# Mutating a minibinder against a Stage 0 sporulation protein A homolog

The target was a bacterial Stage 0 sporulation protein A homolog.

Target sequence: MDSKILLAEDEAKIRQLVSSYLVREGFKVIEAADGQQAVDRFEDNEDVVLVMLDVMMPRKDGFDACREIREKSDVPILMLTARDAEQDEVTGFRMGADEYISKPFSPTILVTRVKNLLKRTAANDMSDVQVGGVKILYRERAVTVDGRRIVTTPKEFDLLYYLLKNVNIALTRDQIICTVWEMDYSGDDRTVDTHIKCLRAKLGPYAKCIITVRKVGYKFEWLE

Starting binder sequence: NPVSPEDIDYLFYLIMTDQPEEAVRFFRELEKKYGDNDDIRFLRDILKNYLKLEAEERARAQQ

The two are predicted to dock like this:
């Protein structure tokens, strides 16, 4: 069949539900019941294109599994979190997760986010990028400004990467949402504006390079 | 005839929140609303697997 997804979920009913829906969508699913199995099966299956990890798992939790897998691979990682687990989302992104979904979740949104993560990975160059003093070390998920590391959330990282990969090109809010947040995002355009504000606050002298293009969106401008 | 995303989402919500009796009642409503089609057959298999796992879990808890 097609692309392999590793699914790590200790709750059998949720694991079967998610697995069944992904198989219906044409994916092959490798199942794991805990974080250690997730790491082991990821190592045993070189062609896994996306990893889904529950946060709360026995023996090795999802954060530890995410960190170990990220040390070896830039494969897309989607975290499944408990309702009311805002701290788990922050921790997951710090460990290198690309996306999160809280339980209970919409299976149609889940599949859409999976497909969008896979589309971005397949289409994007996974190389480092540097524009002026702003550098992204892609595999490390690290950002430096004039050689000094700054802390970004995963969405801030992805947004900055998208802007830098398209330097001097105005990107619409819709393009940004589709690339960084996915097309089925139910929030409003203010989410983009909020993240732009956060990036500007972290970029020091390069904050001015993120240009608001009225009635269009945003661009990172660098005239050199 | 395809089952709406809202109805699919609600059935999955009932399963994820461990409401087996309500999930069965709601699925029966879906059968009446949509008739027999590929979506309904898929959801029936989902529900059957869930109910099997719930029964097994209850049996172990009584030990």
């Amino acid at each position: 069949m097609d692309s392999k997804i590793l699914l790590a979920e200790d709750e059998a009913k949720i694991r079967q539900l998610v697995s069944s829906y992904l198989v219906r969508e044409g994916f092959k699913v490798i199942e794991a019941a805990d974080g250690q199995q997730a790491v082991d099966r990821f190592e045993d299956n070189e062609d896994v294109v996306l990893v889904m990890l529950d946060v709360m798992m026995p023996r090795k939790d999802g954060f530890d599994a995410c960190r170990e897998i990220r040390e070896k691979s830039d494969v897309p990682i989607l975290m499944l979190t408990a309702r009311d687990a805002e701290q788990d989302e922050v921790t997951g992104f710090r460990m290198g997760a690309d996306e999160y979904i809280s339980k209970p979740f919409s299976p149609t949104i889940l599949v859409t986010r999976v497909k969008n993560l896979l589309k971005r990975t397949a289409a994007n160059d996974m190389s480092d990028v540097q524009v002026g003093g702003v550098k992204i070390l892609y595999r490390e998920r690290a950002v430096t400004v004039d050689g000094r590391r700054i802390v970004t959330t995963p969405k801030e990282f992805d947004l900055l990467y998208y802007l830098l990969k398209n330097v001097n090109i105005a990107l619409t809010r819709d393009q940004i949402i589709c690339t960084v947040w996915e097309m089925d995002y139910s929030g409003d355009d203010r989410t983009v504006d909020t993240h732009i504000k956060c990036l500007r606050a972290k970029l020091g002298p390069y904050a001015k390079c993120i240009i608001t293009v009225r009635k269009v969106g945003y661009k990172f401008e660098w005239l050199e | 005839n395809p089952v709406s995303p809202e109805d699919i989402d609600y059935l999955f919500y009932l399963i994820m929140t461990d409401q087996p009796e309500e999930a069965v009642r709601f699925f029966r409503e879906l059968e009446k609303k949509y008739g027999d089609n590929d979506d309904i057959r898929f959801l029936r298999d989902i529900l059957k697997n869930y109910l099997k796992l719930e029964a097994e879990e209850r049996a172990r808890a009584q030990q």

Every structure and binding outcome here was predicted from a model of the interface, not measured.

1. The first step was M16->Q/E54->D. In the binder's first helix, M16 lay against target L17, P104 and F105, while E54 in the third helix formed a salt bridge with target K13. Predicted binding was stronger, and this design became the current lead. Binder Q16 kept those contacts, reached target I14 and hydrogen-bonded to the F105 backbone, while D54 kept the bridge. Satisfying a polar backbone group probably helped, though neither mutation was tested alone.

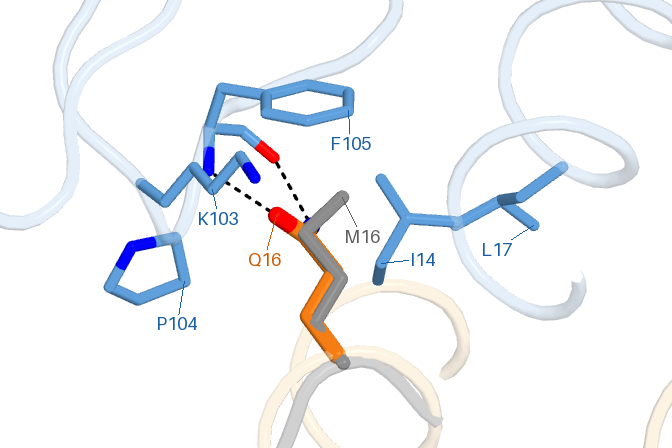
M16->Q beside target I14, L17, P104 and F105, with the old side chain gray, the new one orange and target residues blue. Only one of the repeated predictions is pictured each time, with dashes for its possible hydrogen bonds; the text follows the consensus of the predictions, so the two can differ.

2. Q16->R/F42->Y changed that glutamine and a third-helix phenylalanine resting on target S20, Y21 and R24. The pair was predicted to weaken binding greatly. No reliable bound structure emerged, so contacts could not explain the loss.

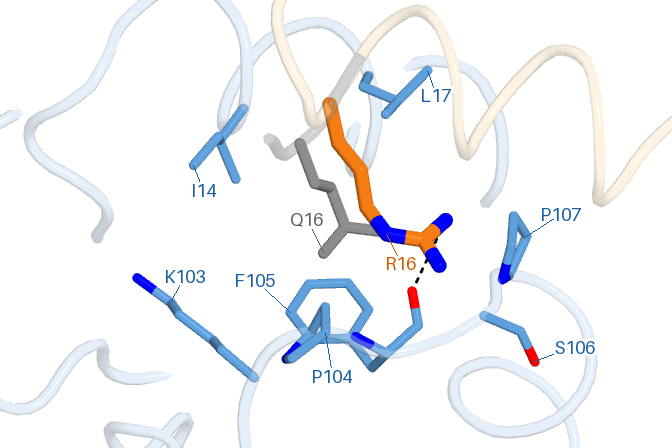
Q16->R with target I14, L17 and K103 through P107.

3. P2->H/Y50->F altered a loop proline with no consistent target contact and a third-helix tyrosine lying against target K13. Predicted binding hardly moved, and the current lead stayed. H2 found no lasting partner and F50 still met K13, suggesting that the hydroxyl was dispensable.

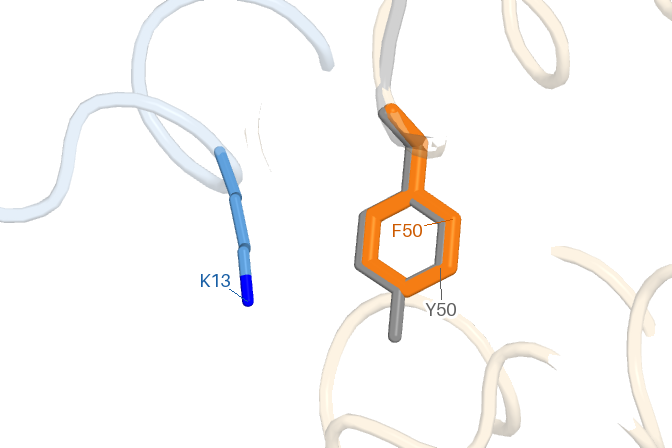
Y50->F beside target K13.

4. Next came F12->P/N49->Q. First-helix F12 touched target L17, Y21 and P107, while third-helix N49 grazed target Q16. Predicted binding strengthened, and both mutations joined the current lead. P12 kept the same partners, and Q49 settled against target Q16 and hydrogen-bonded to S20. Binder I46 reached target Y21, although some contacts lapsed, including the D54 salt bridge. The compact proline may have improved the fit, or the longer amide may have supplied the gain.

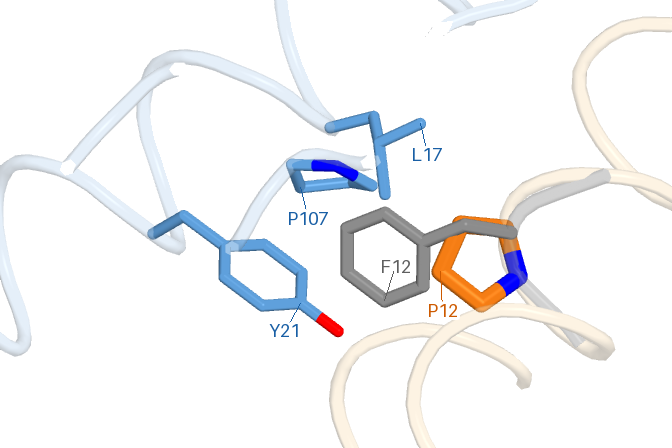
F12->P among target L17, Y21 and P107.

5. I46->V/L53->V shortened two third-helix residues: I46 covered target L17, S20 and Y21, and L53 covered target A12, K13 and Q16. Predicted binding was about the same, and neither mutation was kept. V46 only brushed L17 and S20, and V53 retained just A12, so full packing here seemed unnecessary.

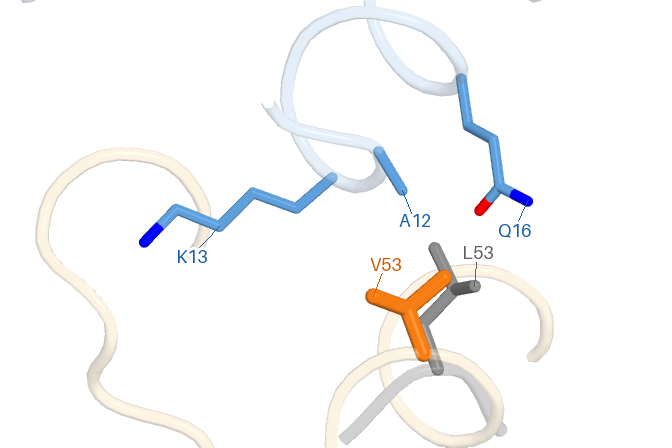
L53->V near target A12, K13 and Q16.

6. I15->L/F42->M replaced first-helix I15, which skimmed target K13, and the ring lying on target S20, Y21 and R24. Predicted binding was weaker. L15 had no stable contact, and M42 lost S20. Despite gains elsewhere, binder D18 lost its bridge to K13 and Q49 its bond to S20. Flexible methionine may have been a poor substitute for a flat ring.

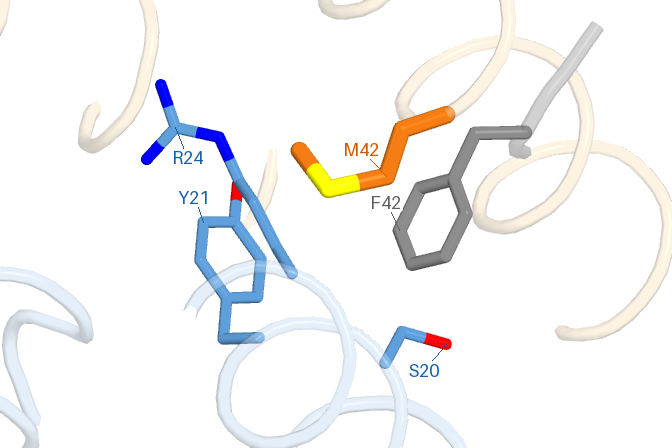
F42->M beside target S20, Y21 and R24.

7. D18->W/Y50->I changed two binder neighbours of target K13: the loop aspartate that paired with its charge and the tyrosine resting against it. Predicted binding held level, leaving the current lead in place. Both new residues touched K13, and I50 also reached target Q16. Binder D54 and E57 now formed salt bridges with K13, perhaps compensating for the missing aspartate.

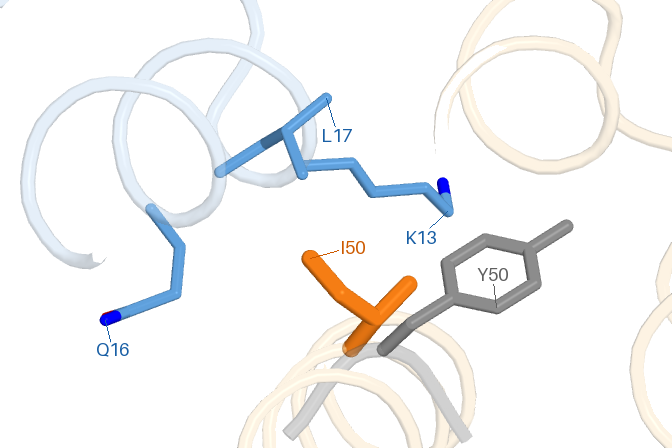
Y50->I with target K13, Q16 and L17.

8. D18->H/I46->R replaced the same bridging aspartate and the isoleucine over target L17, S20 and Y21. Little change in binding was predicted, and the pair was set aside. H18 scarcely reached target K13, while R46 lay along L17 and S20 and hydrogen-bonded to S20. Arginine's hydrocarbon stem plausibly stood in for isoleucine.

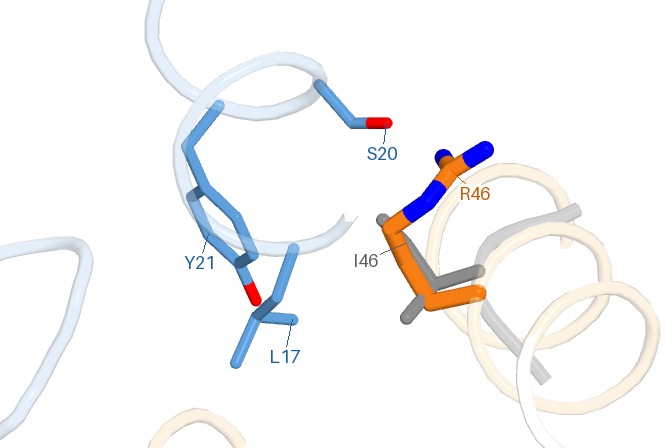
I46->R near target L17, S20 and Y21.

9. In I15->K/L53->F, the original isoleucine lightly touched target K13, and the leucine sat on target A12, K13 and Q16. Predicted binding was much weaker. K15 hydrogen-bonded to target K13 and contacted L17, but F53 lost target Q16, and binder I46, Q49 and Y50 also lost interactions. A positive charge near K13, or a bulky ring shifting the third helix, could have been responsible.

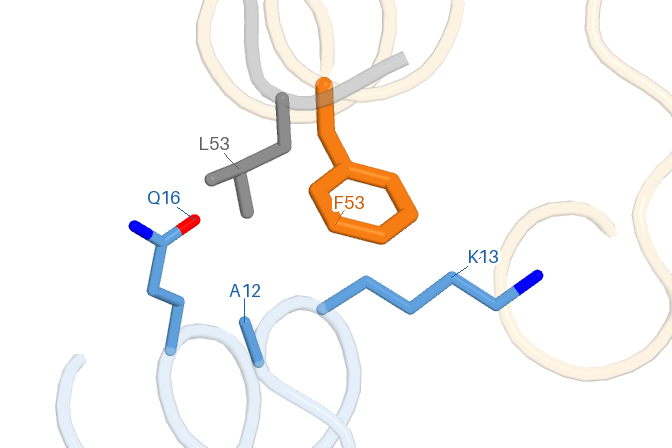
L53->F beside target A12, K13 and Q16.

10. P12->M/F42->W enlarged the proline facing target L17, Y21 and P107 and the phenylalanine facing target S20, Y21 and R24. This step was predicted to weaken binding sharply. M12 kept the proline's partners, but W42 lost S20, binder I46 left L17 and Y21, and Q49 lost its hydrogen bond. The added bulk may have lifted the third helix away.

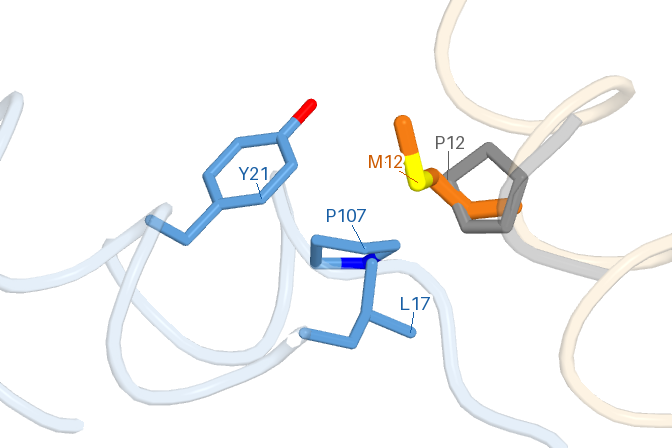
P12->M among target L17, Y21 and P107.

11. D18->Y/Q49->L exchanged the aspartate paired with target K13 and the glutamine that touched target Q16 and bonded to S20. Predicted binding was essentially unchanged, and the current lead stood. Y18 rested on K13, L49 on target Q16, and binder I15 on target L17. Nonpolar contact apparently could replace these polar links.

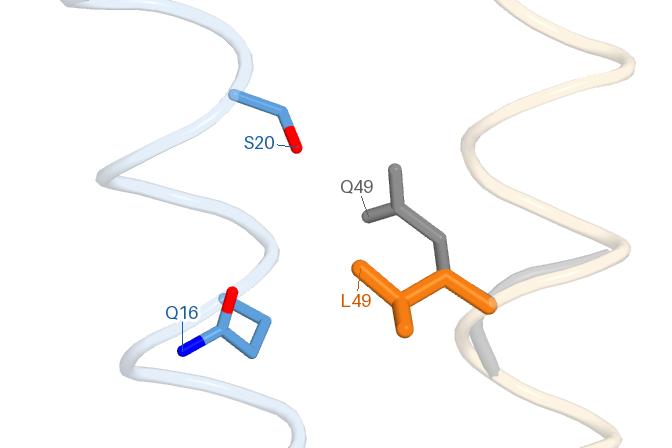
Q49->L with target Q16 and S20.

12. I15->Q/I46->M replaced one isoleucine that grazed target K13 and another that covered target L17, S20 and Y21. The prediction showed similar binding, so neither was carried forward. Q15 brushed L17, while M46 kept the old packing and added a hydrogen bond from its backbone to target Q16. Binder Q49 lost its bond to S20, and the gains and losses may have cancelled.

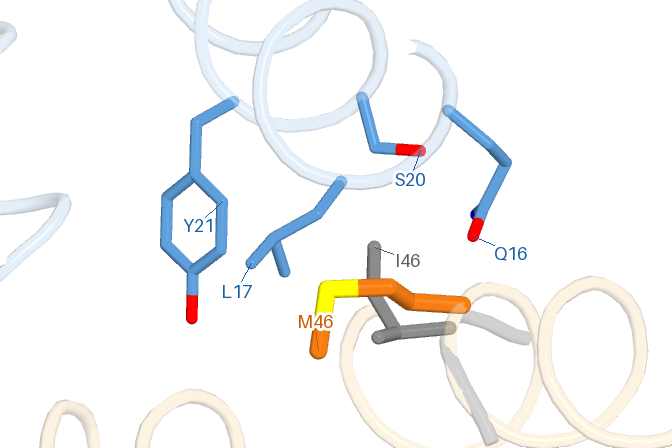
I46->M near target Q16, L17, S20 and Y21.

13. I8->Y/D38->W lay at the rim, where first-helix I8 just reached target Y21 and T108, and third-helix D38 skimmed target R24. Predicted binding stayed about level, and the pair was dropped. Y8 leaned on Y21 and hydrogen-bonded to R24, while W38 remained marginal. The added contacts brought no clear benefit, for reasons the structure did not reveal.

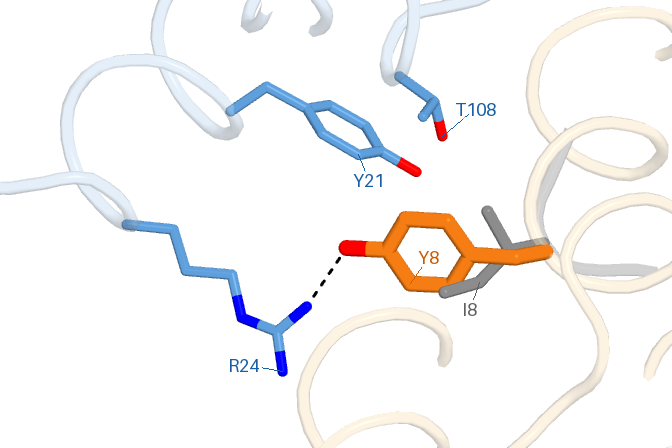
I8->Y beside target Y21, R24 and T108.

14. F42->M/Q49->R changed the ring on target S20, Y21 and R24 and the glutamine contacting target Q16 and S20. The mutations were predicted to weaken binding. M42 kept the ring's partners, and R49 touched target Q16 without bonding to S20. Losing that bond had been tolerated in steps 11 and 12, so suspicion fell on the missing ring, though the new charge could also have contributed.

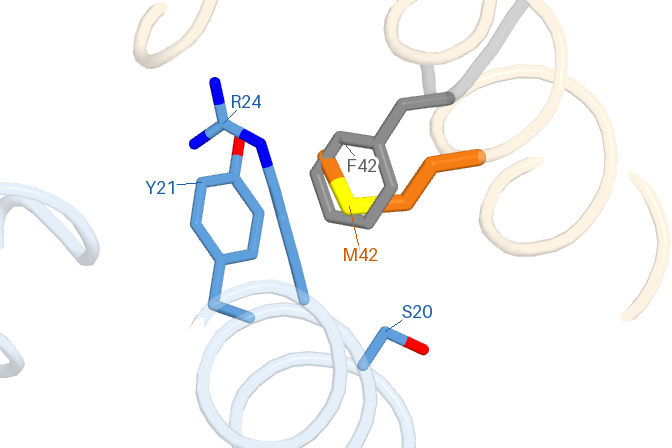
F42->M with target S20, Y21 and R24.

15. In Q16->K/L43->F, the binder's glutamine had touched target L17, P104 and F105 and bonded to the F105 backbone, while third-helix L43 had grazed target Y21. Predicted binding was far weaker. K16 kept the hydrogen bond but no longer packed against P104 or F105, and F43 remained peripheral. Binder D9 and Y13 also lost packing on that target loop, suggesting that the bond alone was insufficient without a close fit.

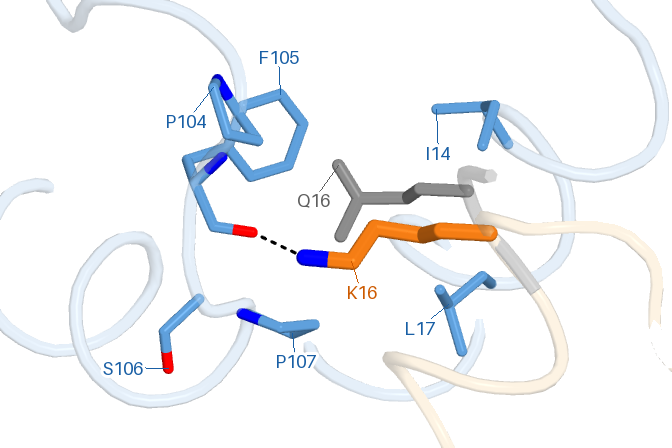
Q16->K near target I14, L17 and P104 through P107.

16. Y13->R/Q16->V replaced the first-helix tyrosine on target P104 and the glutamine spanning target L17, P104 and F105. Weaker binding was predicted. R13 made no persistent contact, and V16 touched only P104. Valine's short side chain could not hydrogen-bond to F105, a likely cost, although the lost tyrosine may have mattered too.

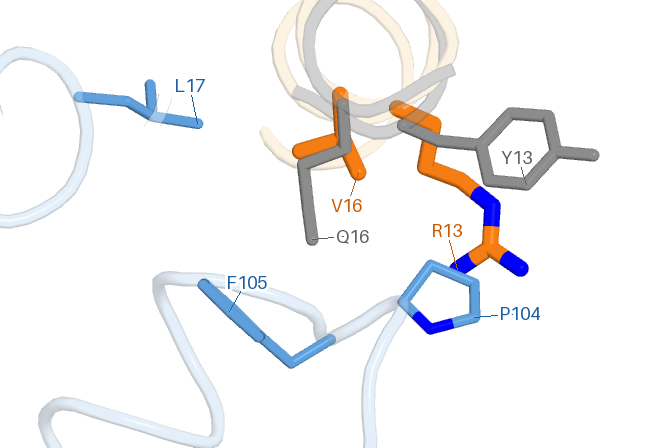
Y13->R/Q16->V beside target L17, P104 and F105.

17. F42->Y/Y50->R altered the phenylalanine against target S20, Y21 and R24 and the tyrosine against target K13. Predicted binding weakened greatly. Y42 kept its neighbours and hydrogen-bonded to the S20 and Y21 backbone, while R50 put positive charge beside K13 and binder D18 lost its salt bridge. Repulsion was a plausible cause, but Y42 had also featured in step 2's large loss, so its hydroxyl may have been unfavourable.

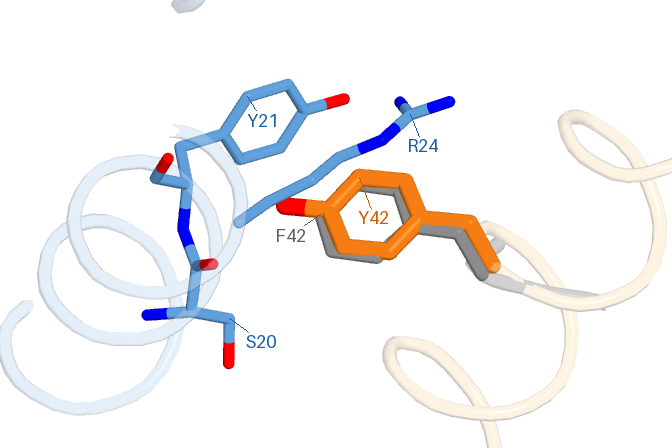
F42->Y with target S20, Y21 and R24.

The best design was the one from step 4, carrying F12->P/M16->Q/N49->Q/E54->D. Its predicted binding was much stronger than the starting binder's, and its interface was modelled with confidence.

Final binder sequence: NPVSPEDIDYLPYLIQTDQPEEAVRFFRELEKKYGDNDDIRFLRDILKQYLKLDAEERARAQQ

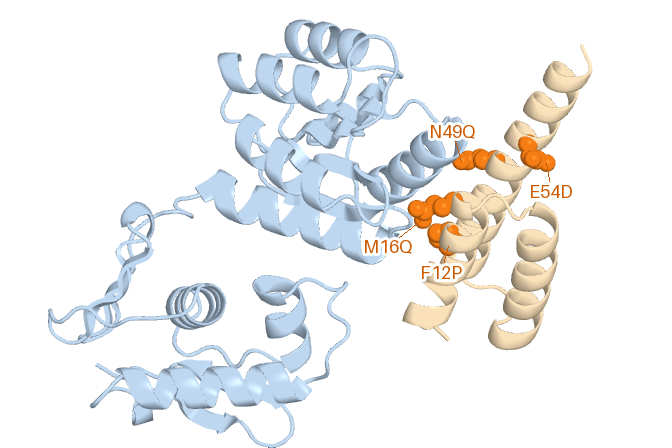
The final complex, with the target pale blue, the binder pale orange and side chains that differ from the start as orange spheres.

The predictions favoured a first helix fitted closely to target L17 and the P104 to S106 loop. That meant a neutral glutamine at binder position 16 bonding to the target's F105 backbone, supported by compact P12, aromatic Y13, and D9 bonding to target S106 and T108. On the third helix, they favoured phenylalanine at position 42 against target S20, Y21 and R24. Acidic binder residues complemented the target's positive charges, with D39 meeting R24 and D18 meeting K13, although binder positions 18, 46 and 49 accepted varied side chains. Position 50 tolerated other hydrophobic residues, and 53 a smaller one.

Because mutations came in pairs, individual effects remained inferences. Within that limit, the predictions argued against positive or short side chains at binder position 16, replacing F42, a bulky ring at 53, and positive charge at 15 or 50 beside target K13.